A lone tyrosine, set on a strand between leucine and acidic side chains, marks this site on a BON domain-containing protein from Kineococcus. The binder is an antibody Fv. Every structure and binding outcome here comes from prediction, with nothing measured.

Target sequence: MEPLIVQRLRDAAEDRRVDPDRTADVTLHLIGGRSLTGSVLAVEDGAAYLDLTGVPTVVDLTTIVAAD

Starting Fv: VH: EVQLQQSGAELVKPGASVKLSCTASGFTITTFSMHWVKQRPEQGLEWIGRIYPDSGNIKYDPKFQGKATITADTSSNTAYLQLSSLTSEDTAVYYCARGLFMDYWGQGTTLTVSS VL: DIVLTQSQKFMSTSVGDRVSVTCKASQNVGGWLAWYQQKPGQSPKALIYSATNRHSGVPDRFTGSGSGTDFTLTISNVQSEDLAEYFCQQLYSDPSTFGGGTKLEIK

Modelled complex:
């Protein structure tokens, strides 16, 4: 949705690719008030691919209202 | 319909280089990562690396560092794999595949390195 | 590198049977595991993503299960067209790696 959110997630995925041991998790705040915290593996196909403690989670970029 | 069309078979001599192509239709390669995979009967499937064509970010398996060069041309919707200093160990079928989950694969390109 | 071991190199079965192909990862990969089918003379075809989810168009007789280090592809009601080699792949960390494959033979 917001260009800055997408860029932040792409930067997080890039950071993981460069140094996975030192990459911080991100927290996604979603439409409807839910939040998800995990490491970003990829941003492609209109989605963010998160690892939530081993659980593959695909998040539609349009549902993300904030990222920390 | 999503399709990955790879270039034709190659017969080359040791020491040469070759550039294989993978042209996408039904999607734009800037929306996915693009991957290359080597297959030999005795060694199975080996991931060579991937490119994110939108950023130009590339990652290789260390085993292919210096052997393989992955590029993309967004204007032709095509990913490339260049292999250098060819030896008989490079004789294989090479596949391209799209995305983290490799949901679509090209038909493969057979490379034969023979003197 | 994360090593994926498919301990059964060859399996033989009959039409209508149920067969399980196993894949063991050398370290925890969570659910970041995929399964592929490669029929003779063809390129690999994606079957399962995220350990348990079928790709579109894949028959529901193909079922993925497991997480962490132990994974199974189960084929129920085996059909003659299921003659193929089956590979697992981990997507958890680079370099991505594949299992050695399991060749399924149909009597």
């Amino acid at each position: 949705m917001e260009p800055l959110i997408v860029q932040r997630l792409r930067d997080a995925a890039e950071d993981r690719r460069v140094d996975p041991d030192r990459t911080a998790d991100v927290t996604l705040h979603l439409i409807g008030g839910r939040s998800l915290t995990g490491s970003v593996l990829a941003v492609e196909d209109g989605a963010a691919y998160l690892d939530l403690t081993g659980v593959p989670t695909v998040v539609d970029l349009t549902t993300i209202v904030a990222a920390d | 319909e999503v399709q990955l069309q790879q270039s034709g078979a190659e017969l080359v001599k040791p020491g040469a280089s070759v550039k294989l192509s993978c042209t996408a239709s039904g999607f734009t390669i800037t929306t996915f990562s693009m991957h290359w995979v080597k297959q030999r009967p005795e060694q199975g499937l080996e991931w060579i690396g991937r490119i994110y064509p939108d950023s130009g970010n590339i990652k290789y398996d260390p085993k292919f560092q210096g052997k393989a060069t992955i590029t993309a041309d967004t204007s032709s919707n095509t990913a490339y794999l260049q292999l250098s200093s060819l030896t008989s160990e490079d004789t294989a079928v090479y596949y391209c595949a799209r995305g983290l989950f490799m949901d679509y694969w090209g038909q493969g390109t057979t490379l034969t390195v023979s003197s | 590198d994360i090593v994926l071991t498919q301990s059964q190199k060859f399996m033989s079965t009959s039409v209508g049977d149920r067969v399980s192909v196993t894949c063991k990862a050398s370290q925890n990969v969570g659910g970041w595991l995929a399964w592929y089918q490669q029929k003779p003379g063809q390129s690999p075809k994606a079957l399962i993503y995220s350990a348990t989810n079928r790709h579109s168009g894949v028959p529901d007789r193909f079922t993925g299960s497991g997480s962490g280090t132990d994974f199974t592809l189960t084929i129920s009601n085996v059909q003659s067209e299921d003659l193929a080699e089956y590979f697992c792949q981990q997507l958890y960390s680079d370099p991505s790696t594949f299992g050695g494959g399991t060749k399924l033979e149909i009597k």

Numbering is sequential along each chain. Binder residues carry HC or LC, for heavy or light chain, and unprefixed residues are the target's.

At the start, HC L100, HC F101 and LC W32 surround the tyrosine, Y49. CDR-H1 hydrogen-bonds to E44 and D45, while CDR-H2 and CDR-L3 face the helical residues E14, R16 and R17.

## Round 1

HC Y52I and HC G99L alter residues that graze E44. LC W32Y replaces the CDR-L1 indole that covers L41, Y49, L50 and P56 and hydrogen-bonds to D51.

The calculation strongly disfavors the set, leaving the starting design as the reference. No reliable pose emerges, so lost indole packing and crowding at the former glycine are only guesses.

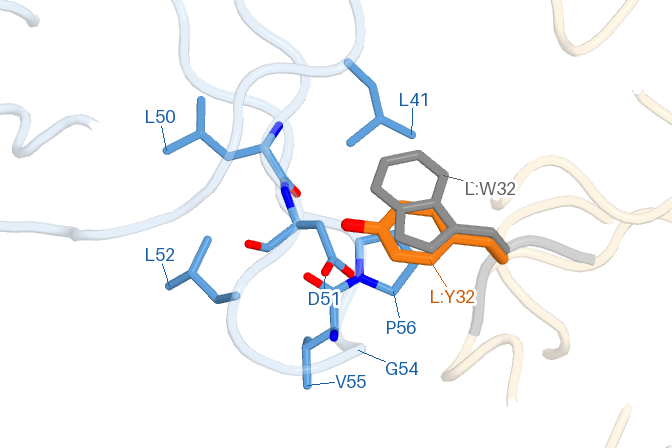
LC W32Y is overlaid on the reference pose near L41, D51 and P56, with the old side chain gray, the new orange and target residues blue. Dashes in these pictures mark polar contacts in a single prediction; only those that persist from model to model count as bonds in the text.

## Round 2

HC T31R and LC Y92Q change residues whose backbones bond to D45 and R16 respectively, and LC W32V removes the indole.

Predicted affinity is much lower. The arginine gains a salt bridge to D45 and the glutamine a hydrogen bond to R16, but the valine reaches only L41, and LC G31 loses its backbone bond to G54. The polar gains probably cannot replace so much packing.

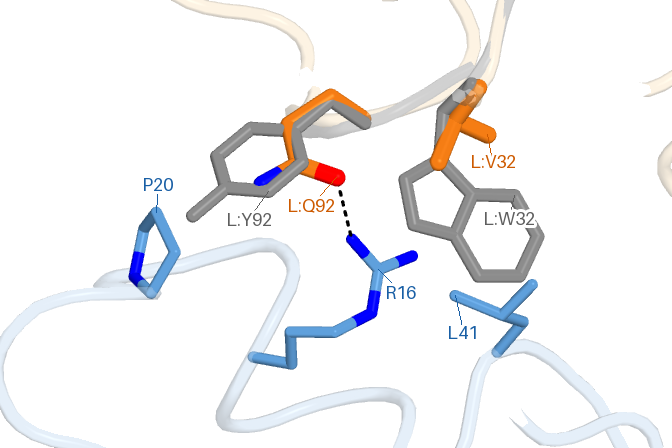
LC W32V and LC Y92Q appear in the new pose with R16, P20 and L41.

## Round 3

HC L100Q replaces a CDR-H3 leucine lying against Y49. It comes with HC M102F, which has no steady contact to lose, and LC Y92S, beside R16.

This combination is heavily disfavored, and the Fv cannot be placed with confidence. A polar amide may suit the surface around Y49 poorly, though the other substitutions could also contribute.

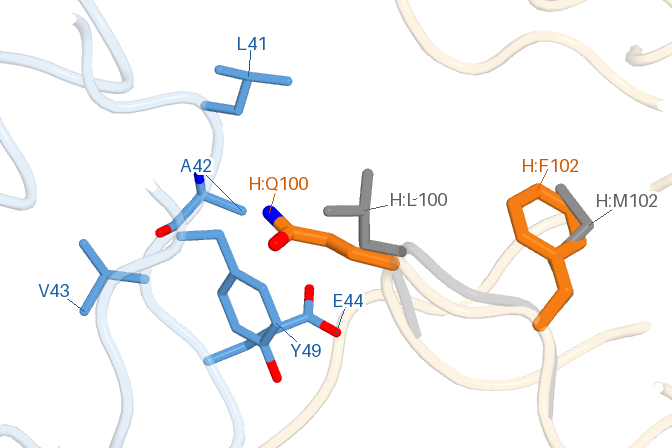
HC L100Q and HC M102F are overlaid on the reference pose near L41, E44 and Y49.

## Round 4

HC T31I and LC G31S alter the backbone partners of D45 and G54, while HC N57S shortens a side chain resting on E14.

The modelled interface deteriorates. Both backbone bonds survive and LC S31 adds contact with P56, but HC S57 hardly reaches E14, which may explain the decline.

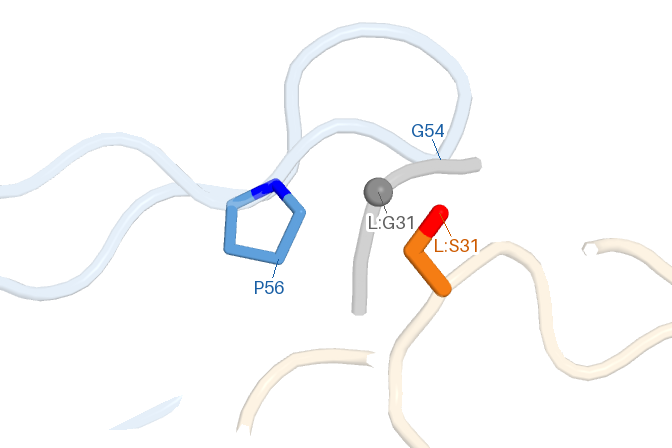
LC G31S is shown with G54 and P56.

## Round 5

HC L100F enlarges the residue against Y49, LC W32V again removes the broad indole contact, and LC D94H replaces an aspartate skimming R17.

Predicted affinity is lower. The phenylalanine meets L41 and A42, and the histidine lies against R17 with a backbone hydrogen bond. However, the valine again keeps only L41 and the G54 bond disappears, which likely outweighs those gains.

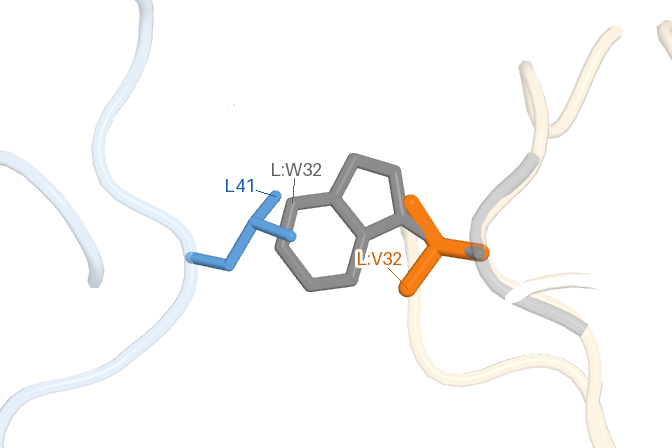
LC W32V appears in the new pose beside L41.

## Round 6

HC F101L changes a CDR-H3 ring touching Y49. LC L33I and LC P95L affect residues with no steady target contact.

The calculation favors this design, which becomes the reference. The leucine still touches Y49, HC Y52 gains a hydrogen bond to E44, and HC D54 loses its salt bridge to R10. The loops may settle differently, but the contacts single out no cause.

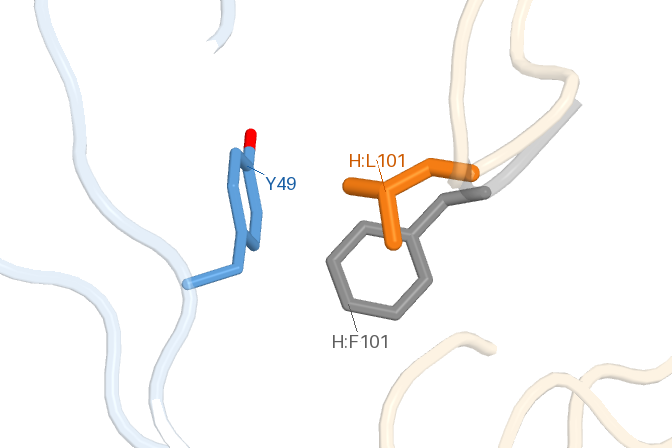
HC F101L is shown with Y49.

## Round 7

HC D54E lengthens an acid that now scarcely reaches R10. HC L100F replaces the leucine that contacts Y49 and bonds to E44 through its backbone.

Predicted affinity is higher, and both substitutions are carried forward. The glutamate restores the R10 salt bridge, and the phenylalanine spans L41, A42 and Y49 with its backbone bond intact, although HC Y52 releases E44. Longer reach and fuller hydrophobic coverage could each help.

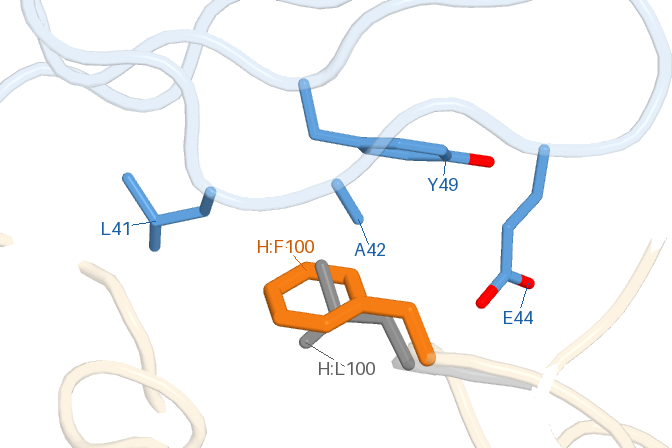
HC L100F is shown among L41, A42, E44 and Y49.

## Round 8

HC T31D and LC Y92S change the backbone partners of D45 and R16. LC W32F puts a smaller ring over L41, D51 and P56.

Predicted affinity is essentially unchanged, so the reference stays. The backbone bonds at both positions and the D51 hydrogen bond vanish, but the phenylalanine retains broad packing and HC S55 gains a bond to E14. Aromatic coverage may matter more than the indole's hydrogen bond.

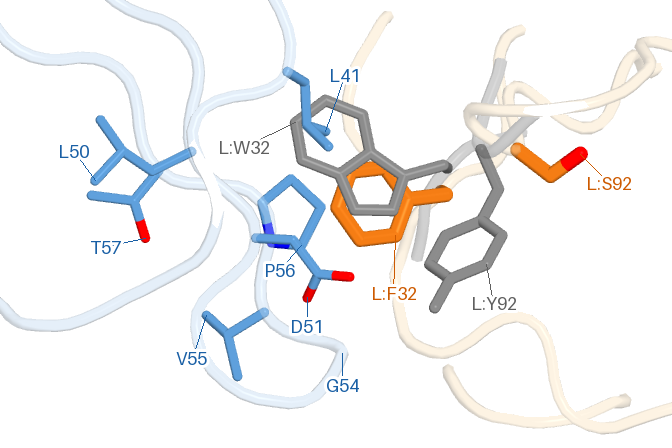
LC W32F and LC Y92S are shown with L41, D51, G54 and P56.

## Round 9

HC E54Y removes the acid paired with R10, HC G99N adds a side chain near E44, and LC W32V cuts back the residue covering L41, Y49 and P56.

The result is strongly disfavored by the calculation, with no dependable pose. Losing both the salt bridge and the aromatic surface is a plausible cause.

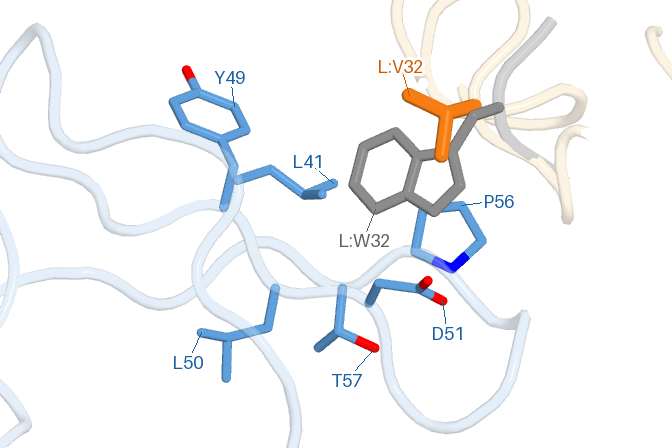
LC W32V is shown with L41, Y49, D51 and P56.

## Round 10

HC F32L, HC Y52H and HC F100L shrink aromatic residues that contact D45, R17 and the L41–A42–Y49 patch, respectively.

The modelled interface deteriorates sharply. HC L32 touches E44 and D45, but HC H52 lacks the hydrogen bond the tyrosine makes to R17 in the reference. HC L100 loses L41, and LC W32 loses Y49. Thinner central packing probably contributes.

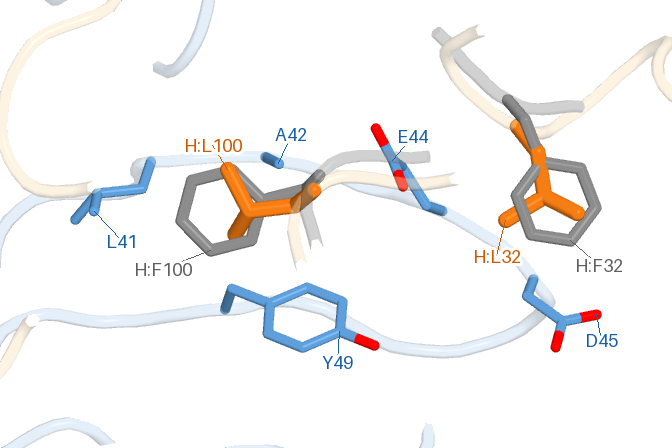
HC F100L and HC F32L are shown with L41, A42, E44, D45 and Y49.

## Round 11

HC F100M and HC L101P replace the CDR-H3 residues against Y49, while LC D94L removes an acid now resting on R17.

Predicted affinity is far lower, and no trustworthy complex results. Proline might distort the loop, but its effect cannot be separated from the others.

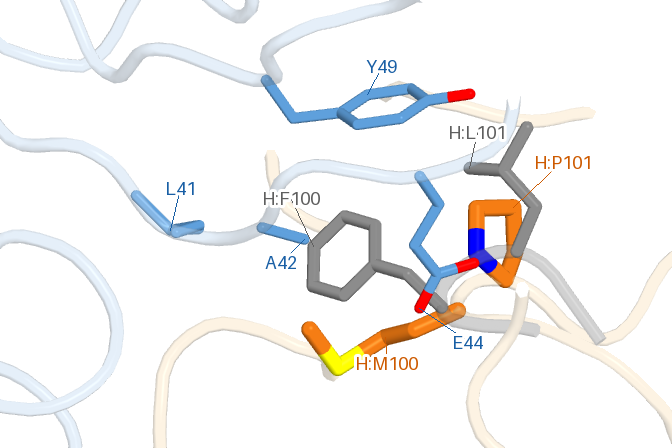
HC F100M and HC L101P are overlaid on the reference pose near L41, A42, E44 and Y49.

## Round 12

HC F100M, over L41, A42 and Y49, is now paired with LC G31F, at the glycine bonded to G54.

The calculation strongly disfavors the pair and leaves the pose uncertain. Flexible methionine may cover the patch less well than a ring, and phenylalanine may crowd the close backbone approach to G54.

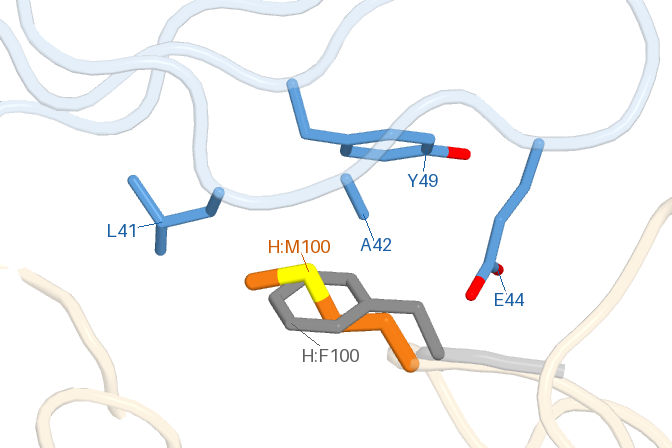
HC F100M is shown with L41, A42, E44 and Y49.

## Round 13

HC N57E replaces an amide hydrogen-bonded to E14. HC I58T changes a residue without steady target contact, and LC L91A trims one that brushes L41.

The modelled interface improves, making this the reference. The glutamate forms a salt bridge with R17, while the other positions gain no contacts. That pairing plausibly outweighs repulsion from nearby E14 and may offset the positive charge of HC R50 beside R17, though no variant isolates it.

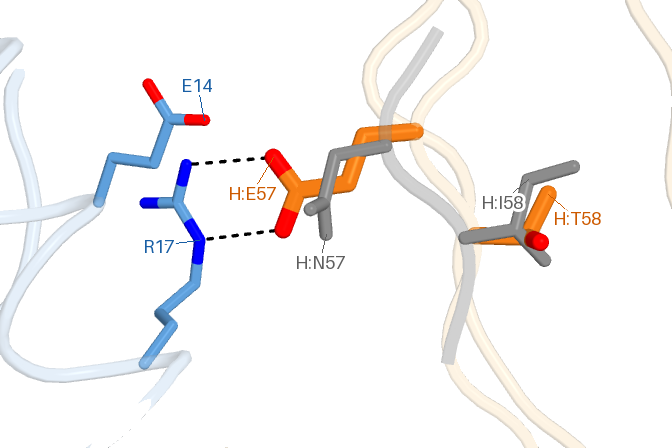
HC N57E and HC I58T are shown with E14 and R17.

## Round 14

HC T31P and HC F32W alter the CDR-H1 residues meeting D45, and LC D94T replaces the acid against R17.

Predicted affinity is much lower. The old contacts persist, with added packing against D45 and E44, so they do not explain the drop. Loop strain or lost charge near R17 might.

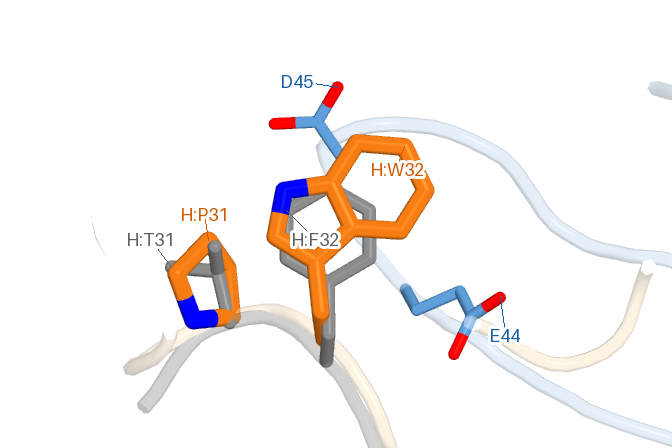
HC T31P and HC F32W are shown with E44 and D45.

## Round 15

HC F100R puts a charge where the ring covers L41, A42 and Y49. LC G31T and LC S50W enlarge residues contacting G54 and P56.

The set is heavily disfavored by the calculation and yields no convincing pose. Burying a charge and crowding the P56 region are both possible reasons.

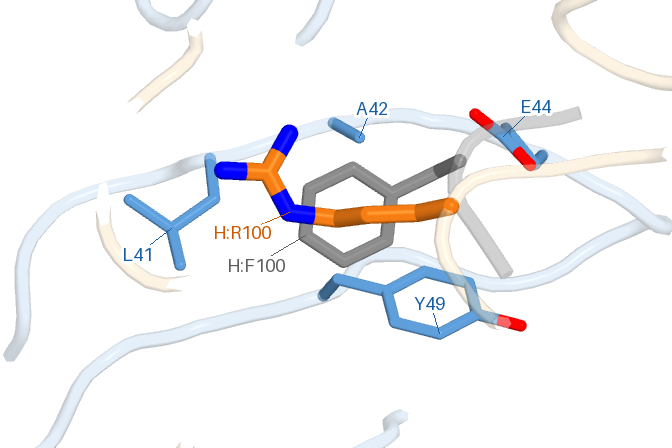
HC F100R is shown with L41, A42, E44 and Y49.

## Round 16

HC Y52S removes a ring lying against R17, and LC G31N adds a side chain at the backbone link to G54.

Predicted affinity falls steeply, and the binding geometry is unresolved. R17 may need the ring's support, or asparagine may fit the glycine's place poorly.

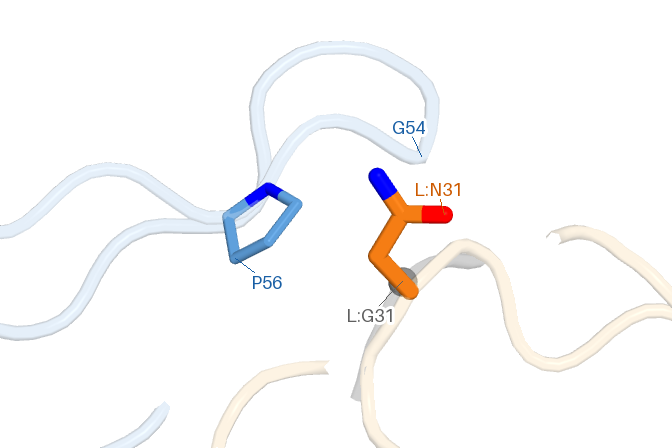
LC G31N is shown with G54 and P56.

## Round 17

HC L101F restores the original ring at a Y49 contact. LC D94N neutralizes the acid against R17, and LC L95Y enlarges a residue lacking steady contact.

The modelled interface deteriorates markedly. The asparagine gains a bond to the R17 backbone and HC E57 now rests on E14, but HC F101 loses Y49. Since phenylalanine reaches Y49 in the starting design, the loss probably depends on its changed surroundings.

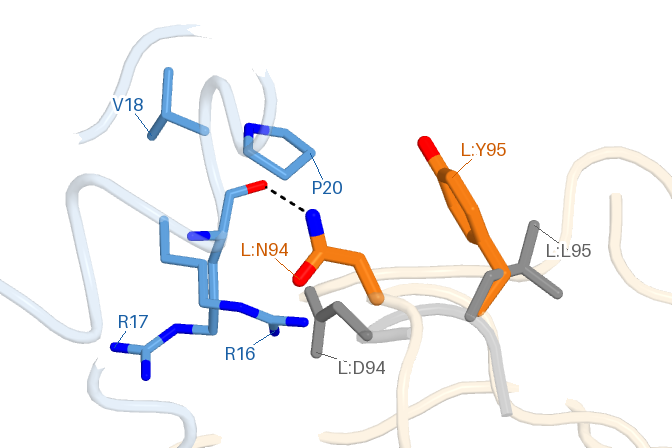
LC D94N and LC L95Y are shown with R16, R17, V18 and P20.

## What the target wants

The round 13 design is the best overall, with far higher predicted affinity than the start. It carries HC D54E, HC N57E, HC I58T, HC L100F, HC F101L, LC L33I, LC L91A and LC P95L.

Final Fv: VH: EVQLQQSGAELVKPGASVKLSCTASGFTITTFSMHWVKQRPEQGLEWIGRIYPESGETKYDPKFQGKATITADTSSNTAYLQLSSLTSEDTAVYYCARGFLMDYWGQGTTLTVSS VL: DIVLTQSQKFMSTSVGDRVSVTCKASQNVGGWIAWYQQKPGQSPKALIYSATNRHSGVPDRFTGSGSGTDFTLTISNVQSEDLAEYFCQQAYSDLSTFGGGTKLEIK

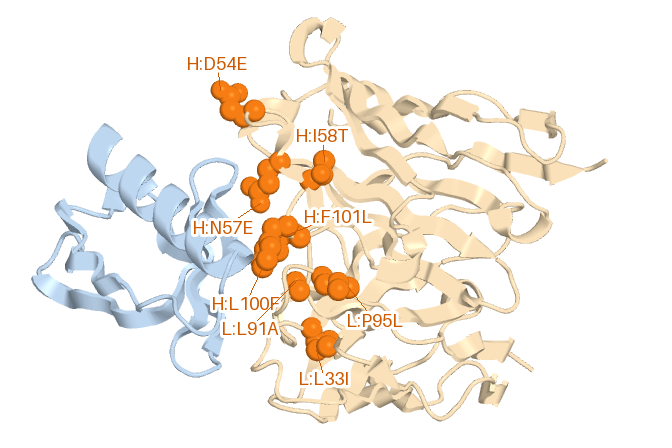
The final complex shows the target in pale blue and the binder in pale orange, with side chains changed from the start as orange spheres.

The predictions favor broad hydrophobic coverage around Y49: phenylalanine at HC 100, leucine at HC 101 and tryptophan at LC 32. Phenylalanine at LC 32 is tolerated in one combination, whereas every variant with valine or tyrosine there is disfavored.

Around that core, the favored designs keep hydrogen bonds from HC S33 and the HC 100 backbone to E44, and backbone links from HC T31 to D45, LC G31 to G54 and LC Y92 to R16. R17 appears best served by the HC Y52 ring and acids at HC 57 and LC 94. The HC E54 salt bridge to R10 is absent from the final model, so its value is less certain.

The predictions argue against polar residues or methionine at HC 100, side chains at LC G31 or HC G99, and removing the acid at LC 94, though all were tested only alongside other substitutions. Extra polar contacts at the rim do not appear to compensate for lost packing at the centre.